# A minibinder against a bacteriophage protein, mutation by mutation

Target, a bacteriophage protein or one domain of it: MTFDYHSPSGRPRKPAAPVPDLPSPRASSAAPRFLPREEIEACNTYHEVCALAWKHRRHRGMSQPYLAATCDLIQQHVSDYFRPDERDESGRKRRKLPADKVGVVQEQLGNCAIAQWLARDMALRLVEEYFAMETVR

Starting binder, 63 residues: SSEEKKEAVKKKLRNRIEIMKDDPKFTKFLIEYIMEVMKEEFPGMGEVVEEAFKEVYEEEFLQ

The site centers on a helical stretch of the target from Ala115 to Glu134. Its alanines at 115, 119 and 123 offer a low nonpolar surface, accompanied by the larger Phe34, Met122, Leu126, Val127 and Tyr130. Charged target residues, including Arg37, Glu41 and Arg120, lie alongside. The binder has three helices, with helix 2 supplying much of the contact.

All structures and effects on binding here are a prediction model's presumably reasonable estimates, not measurements.

## 1. Y33L

Under Y33L, predicted affinity for the target rises sharply. In binder helix 2, Tyr33 rests against target Phe34, Gln116 and Ala119. Leucine keeps these partners and adds target Ala115, while binder Met20 and Phe29 reach target Ala99 and Cys112, respectively. The broad, rigid tyrosine ring may have kept the helix from settling against this surface. This candidate becomes the running best.

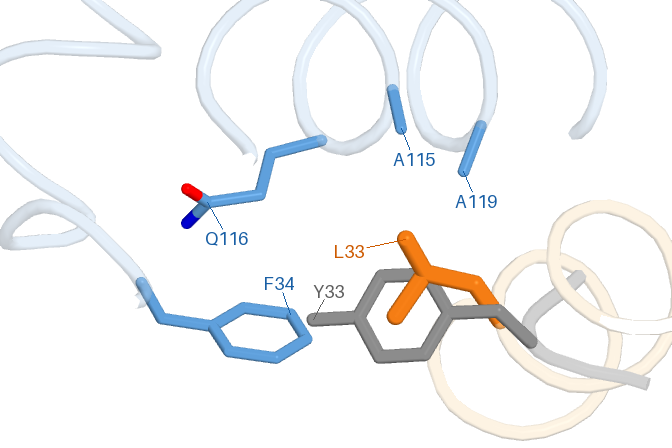
Y33L beside target Phe34, Ala115, Gln116 and Ala119, with the old side chain gray, the new one orange and target residues blue. Each close-up shows one of several predicted models, with close polar atoms joined by dashes; the text counts only contacts that most of the models share.

## 2. F53L

Here's what F53L does to the running best: it raises predicted affinity. Both side chains meet target Leu126 from binder helix 3. Elsewhere, binder Val9, Leu13 and Val37 gain contact with target Tyr130, Leu126 and Ala119, respectively, although binder Leu33 leaves target Gln116. A smaller residue at 53 plausibly lets the neighboring helices sit closer to the target. F53L is carried forward.

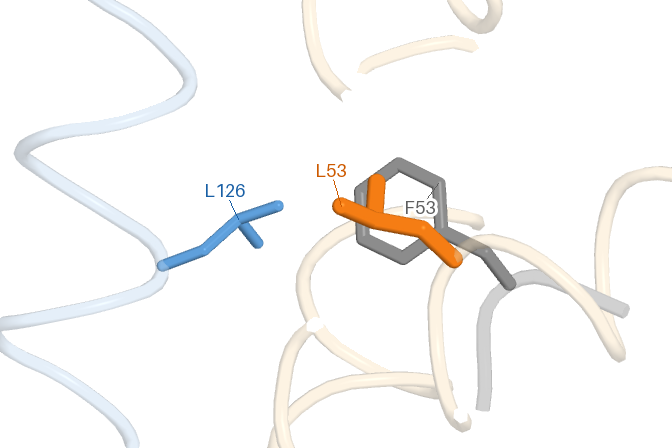
F53L next to target Leu126.

## 3. E4D and R16N

Applied together, E4D and R16N are predicted to be neutral for binding. In binder helix 1, position 4 only grazes target Met133 either way. Binder Arg16 forms a salt bridge with target Asp121 but also lies against the like-charged target Arg125, whereas asparagine merely brushes target Met122 and Arg125. Losing an attraction and a repulsion together may even out. Neither mutation is kept.

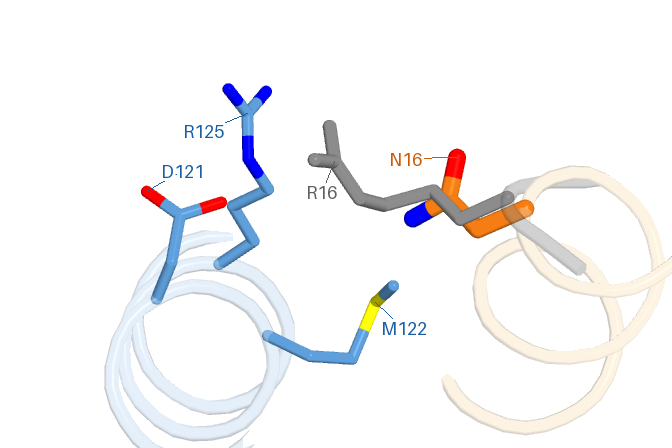
R16N with target Asp121, Met122 and Arg125.

## 4. I19R and K25G

Under I19R and K25G, modelled affinity holds steady. Ile19, in a binder loop, leans on target Ala99, while arginine only skims that residue and target Asp100. In binder helix 2, Lys25 has a marginal contact with target Glu107, and glycine finds no consistent partner. Little seems to be at stake in these contacts, and the running best stands.

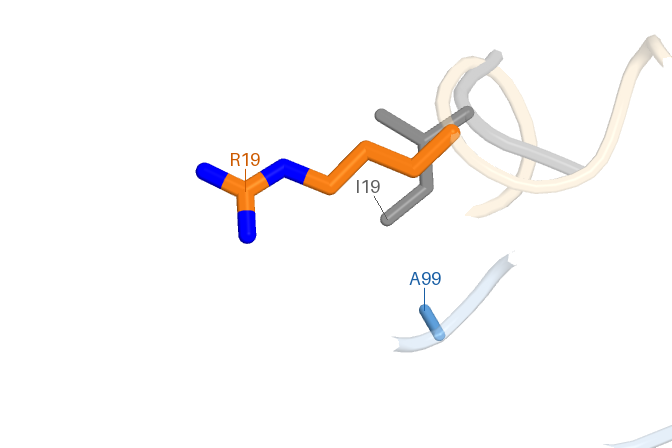
I19R near target Ala99.

## 5. E41I

Here's what E41I does: it lowers predicted affinity. Binder Glu41, at the end of helix 2, touches target Arg37 and forms a salt bridge with target Arg120. Isoleucine gives up both for glancing contact with target Ala123, Leu124 and Val127. The charge pairing apparently outweighs any repulsion from the target's own Glu41 nearby. The binder keeps its glutamate.

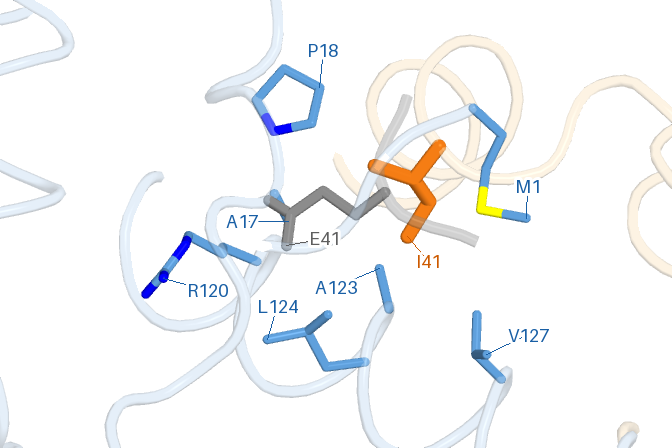
E41I among target residues including Arg120, Ala123, Leu124 and Val127.

## 6. L33R

Applied to the running best, L33R is predicted to make little difference to binding. Binder Leu33 contacts target Phe34, Ala115 and Ala119, and arginine retains only the phenylalanine. This refines the lesson of candidate 1: since a flexible, charged side chain does about as well as leucine, that gain probably owes more to removing tyrosine than to adding hydrophobicity. Leu33 stays.

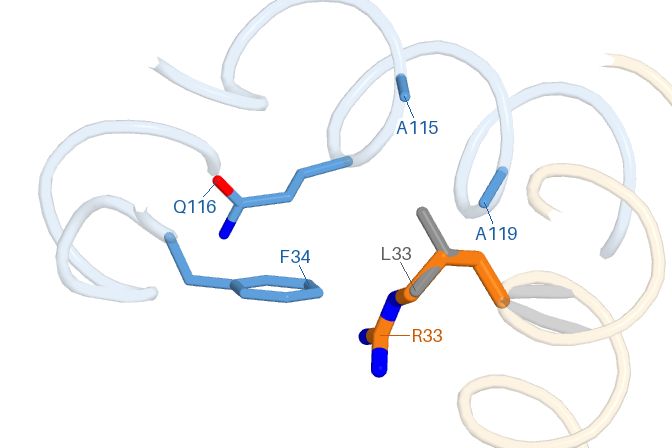
L33R facing target Phe34, Ala115, Gln116 and Ala119.

## 7. I19P and L53I

Under I19P and L53I, computed affinity goes up. Binder Pro19 only brushes target Ala99 and Asp100, where isoleucine rested on the alanine, and binder Ile53 preserves the contact with target Leu126. The new contacts appear in helix 2: binder Phe29 reaches target Pro25 and Pro32, and binder Glu32 also meets target Pro25.

Proline may stiffen the binder loop, or the branching of isoleucine may adjust how the helices fit together. Their contributions cannot be separated here, and both enter the running best.

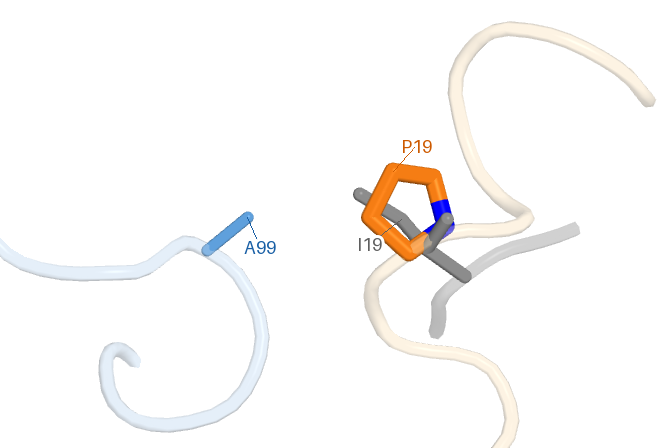
I19P beside target Ala99.

## 8. K54E

Here's what K54E does: it leaves predicted affinity about the same. Lys54, in binder helix 3, lies along target Val19, Asp21 and Leu22 and forms a salt bridge with the aspartate. Glutamate keeps only the leucine contact, and binder Val9 and Phe29 lose target Glu129 and Pro32, respectively. The contacts do not explain why this costs so little. Lys54 is retained.

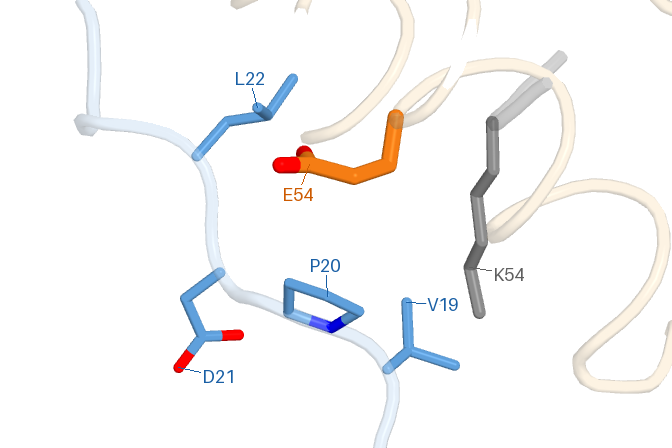
K54E alongside target Val19, Pro20, Asp21 and Leu22.

## 9. K5V and K12A

Applied as a pair, K5V and K12A are expected to be neutral for binding. Both shorten side chains in binder helix 1. Position 5 keeps target Tyr130 and Met133 but loses Glu134, and position 12 keeps target Glu129 but loses Leu126. A salt bridge appears between binder Glu40 and target Arg37, perhaps offsetting the losses. The pair is not carried forward.

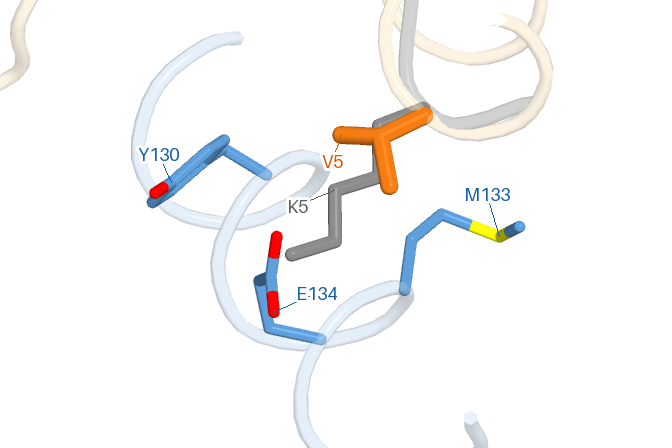
K5V with target Tyr130, Met133 and Glu134.

## 10. R16W

Under R16W, predicted affinity stays level. Binder Arg16 now contacts target Met122 and Arg125. Tryptophan removes the like-charge pairing and lies against target Leu118 and Met122, but binder Leu30 loses those same partners. The large ring may simply take over surface that is already covered. The running best is unchanged.

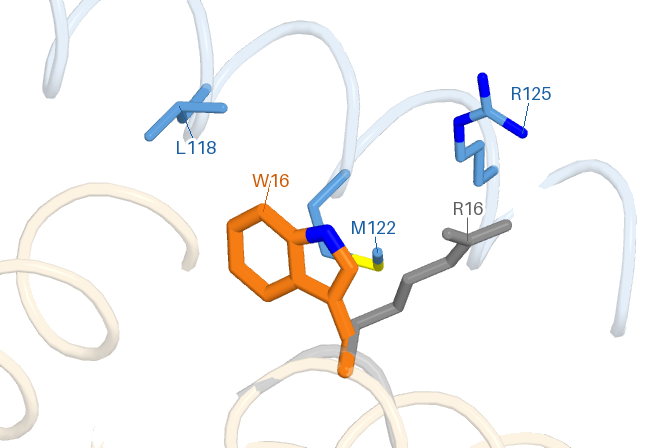
R16W near target Leu118, Met122 and Arg125.

## 11. E36Q

Here's what E36Q does: it keeps modelled affinity roughly unchanged. Glu36, in binder helix 2, forms a salt bridge with target Arg26, while the uncharged glutamine has no lasting partner. Binder Phe29 and Glu32 also lose the target proline contacts gained in candidate 7, which cautions against crediting that improvement to those contacts alone. Glu36 stays.

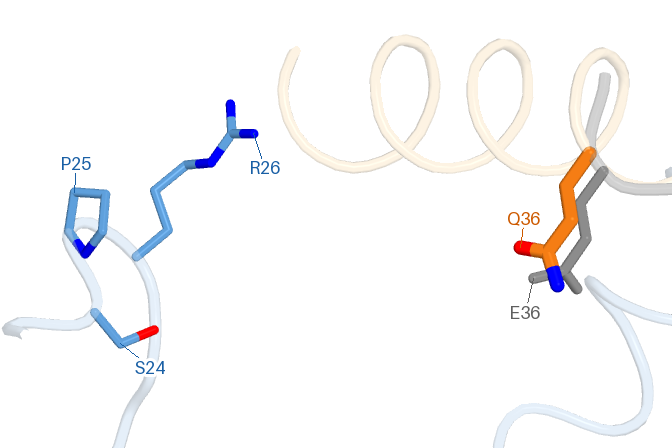
E36Q beside target Ser24, Pro25 and Arg26.

## 12. K12A

Applied alone, K12A is predicted to be neutral for binding. As in candidate 9, binder Ala12 still meets target Glu129 but no longer reaches target Leu126, and binder Val9 slips away from target Glu129. Together, the two candidates suggest that neither Lys5 nor Lys12 of the binder is essential. The running best stands.

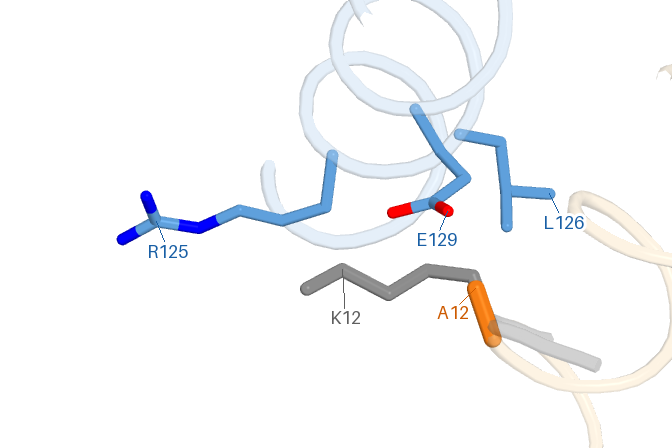
K12A with target Arg125, Leu126 and Glu129.

## 13. V48E

Under V48E, expected affinity holds steady. Valine and glutamate both rest against target Tyr130 from binder helix 3, although binder Leu30 loses target Leu118 after the change. Glutamate may lay its carbon chain against the ring while leaving its charge in water. The mutation is not kept.

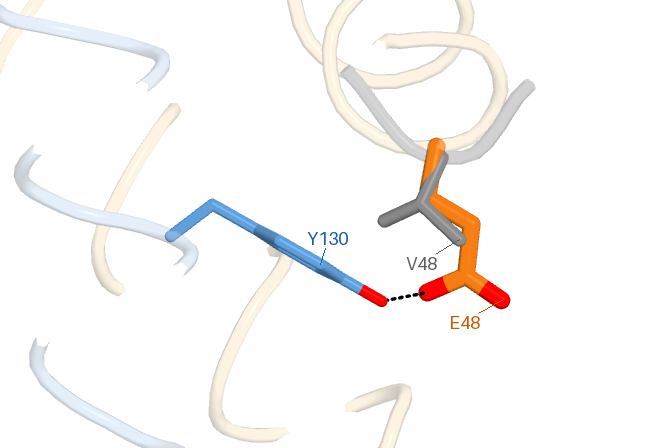
V48E next to target Tyr130.

## 14. R16E

Here's what R16E does: it leaves computed affinity much as it was. Binder Glu16 keeps target Met122 but forms no salt bridge with target Arg125, despite their opposite charges. Binder Ala8 and Val9 also lose target Glu129. With asparagine, tryptophan and glutamate all tolerated, position 16 appears to have little chemical preference. Arg16 remains.

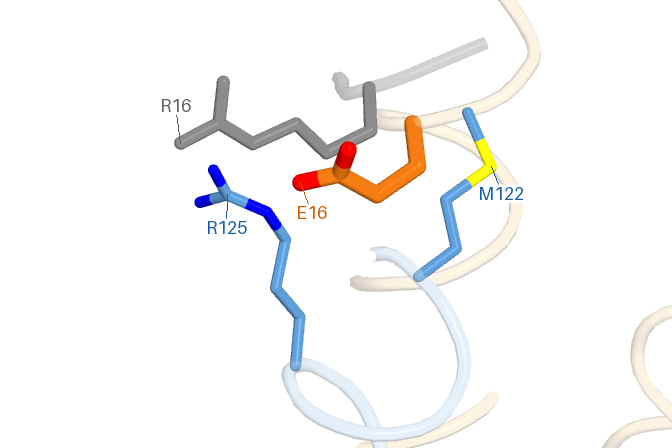
R16E near target Met122 and Arg125.

## 15. V9L

Applied to the running best, V9L is predicted neither to help nor to hurt binding. Val9, in binder helix 1, touches target Leu126, Glu129 and Tyr130, and the longer leucine adds Met133. Binder Lys12 gains target Arg125, but binder Lys5 and Ala8 lose target Tyr130 and Glu129, respectively. The extra bulk seems only to redistribute contact, and Val9 stays.

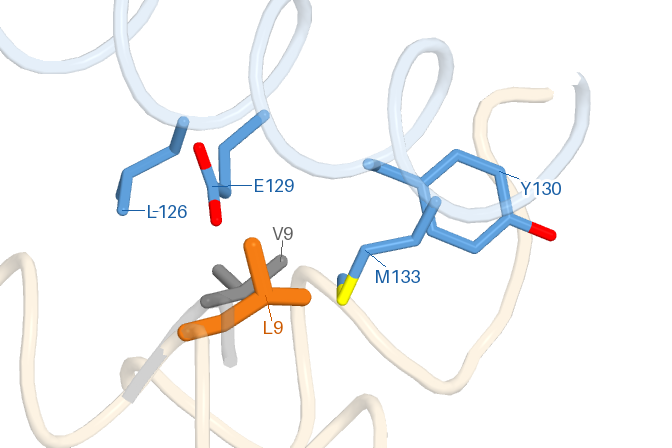
V9L among target Leu126, Glu129, Tyr130 and Met133.

## 16. D23H and K39Y

Under D23H and K39Y, predicted affinity hardly moves. Asp23, in a binder loop, skims target Gly103 and Val104, whereas histidine settles against both and hydrogen-bonds to target Glu107. In binder helix 2, Tyr39 trades lysine's salt bridge with target Asp21 for contact with target Pro18. The effects may cancel, or both may be small. Neither mutation is carried forward.

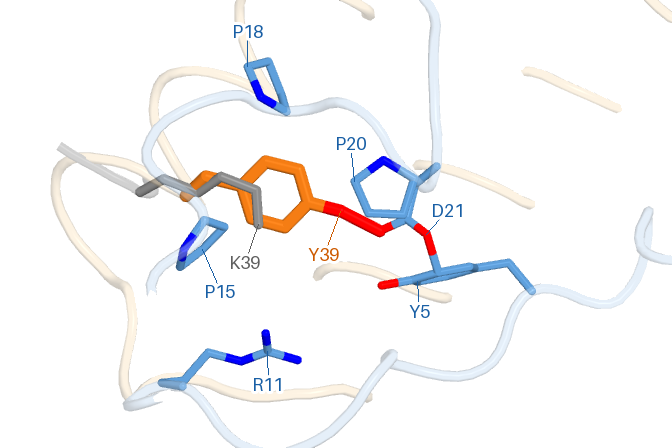
K39Y with target residues including Pro18, Pro20 and Asp21.

## 17. I34L

Here's what I34L does: it keeps predicted affinity about the same. Ile34, in binder helix 2, covers target Ala119, Met122 and Ala123. Leucine exchanges the first of these for target Leu126, and some contacts elsewhere lapse, including that of binder Val37 with target Ala119. Either aliphatic shape seems to suit this nonpolar patch. Ile34 is retained.

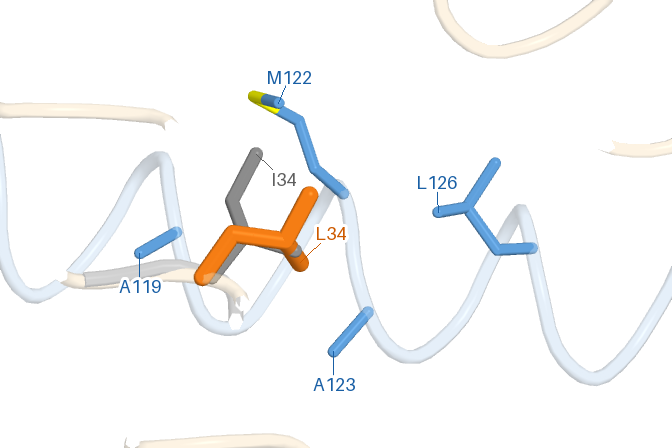
I34L facing target Ala119, Met122, Ala123 and Leu126.

## The best design and what this target wants

Candidate 7 is the overall best. It differs from the start by I19P, Y33L and F53I, and is predicted to bind far better, with a confidently modelled interface.

Final binder: SSEEKKEAVKKKLRNRIEPMKDDPKFTKFLIELIMEVMKEEFPGMGEVVEEAIKEVYEEEFLQ

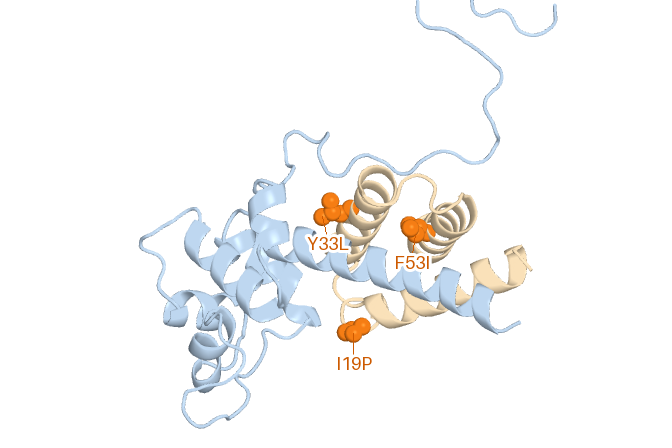
The final complex, with the target pale blue, the binder pale orange and the side chains changed by I19P, Y33L and F53I as orange spheres.

The predictions favor a nonpolar face on binder helix 2. The aromatic Phe26 and Phe29 gather around target Ala115, while binder Leu30, Leu33, Ile34, Val37 and Met38 follow the target helix toward Val127. Binder Phe42 and Met45 extend this face, and binder Val9, Leu13 and Ile53 converge on target Leu126. Most of these positions are never varied, so their importance is inferred from contacts.

The clearest preferences are leucine at binder position 33, where arginine is also tolerated, a medium-sized aliphatic residue at 53, and glutamate at 41 to pair with target Arg37 and Arg120. Binder Pro19 is favored in combination with Ile53. Binder positions 5, 12, 16, 36, 48 and 54 accept changes in charge with little predicted effect, so a modelled salt bridge is not enough to mark a residue as important.

The choices to avoid, according to the predictions, are tyrosine at binder position 33, phenylalanine at 53, and isoleucine in place of the glutamate at 41.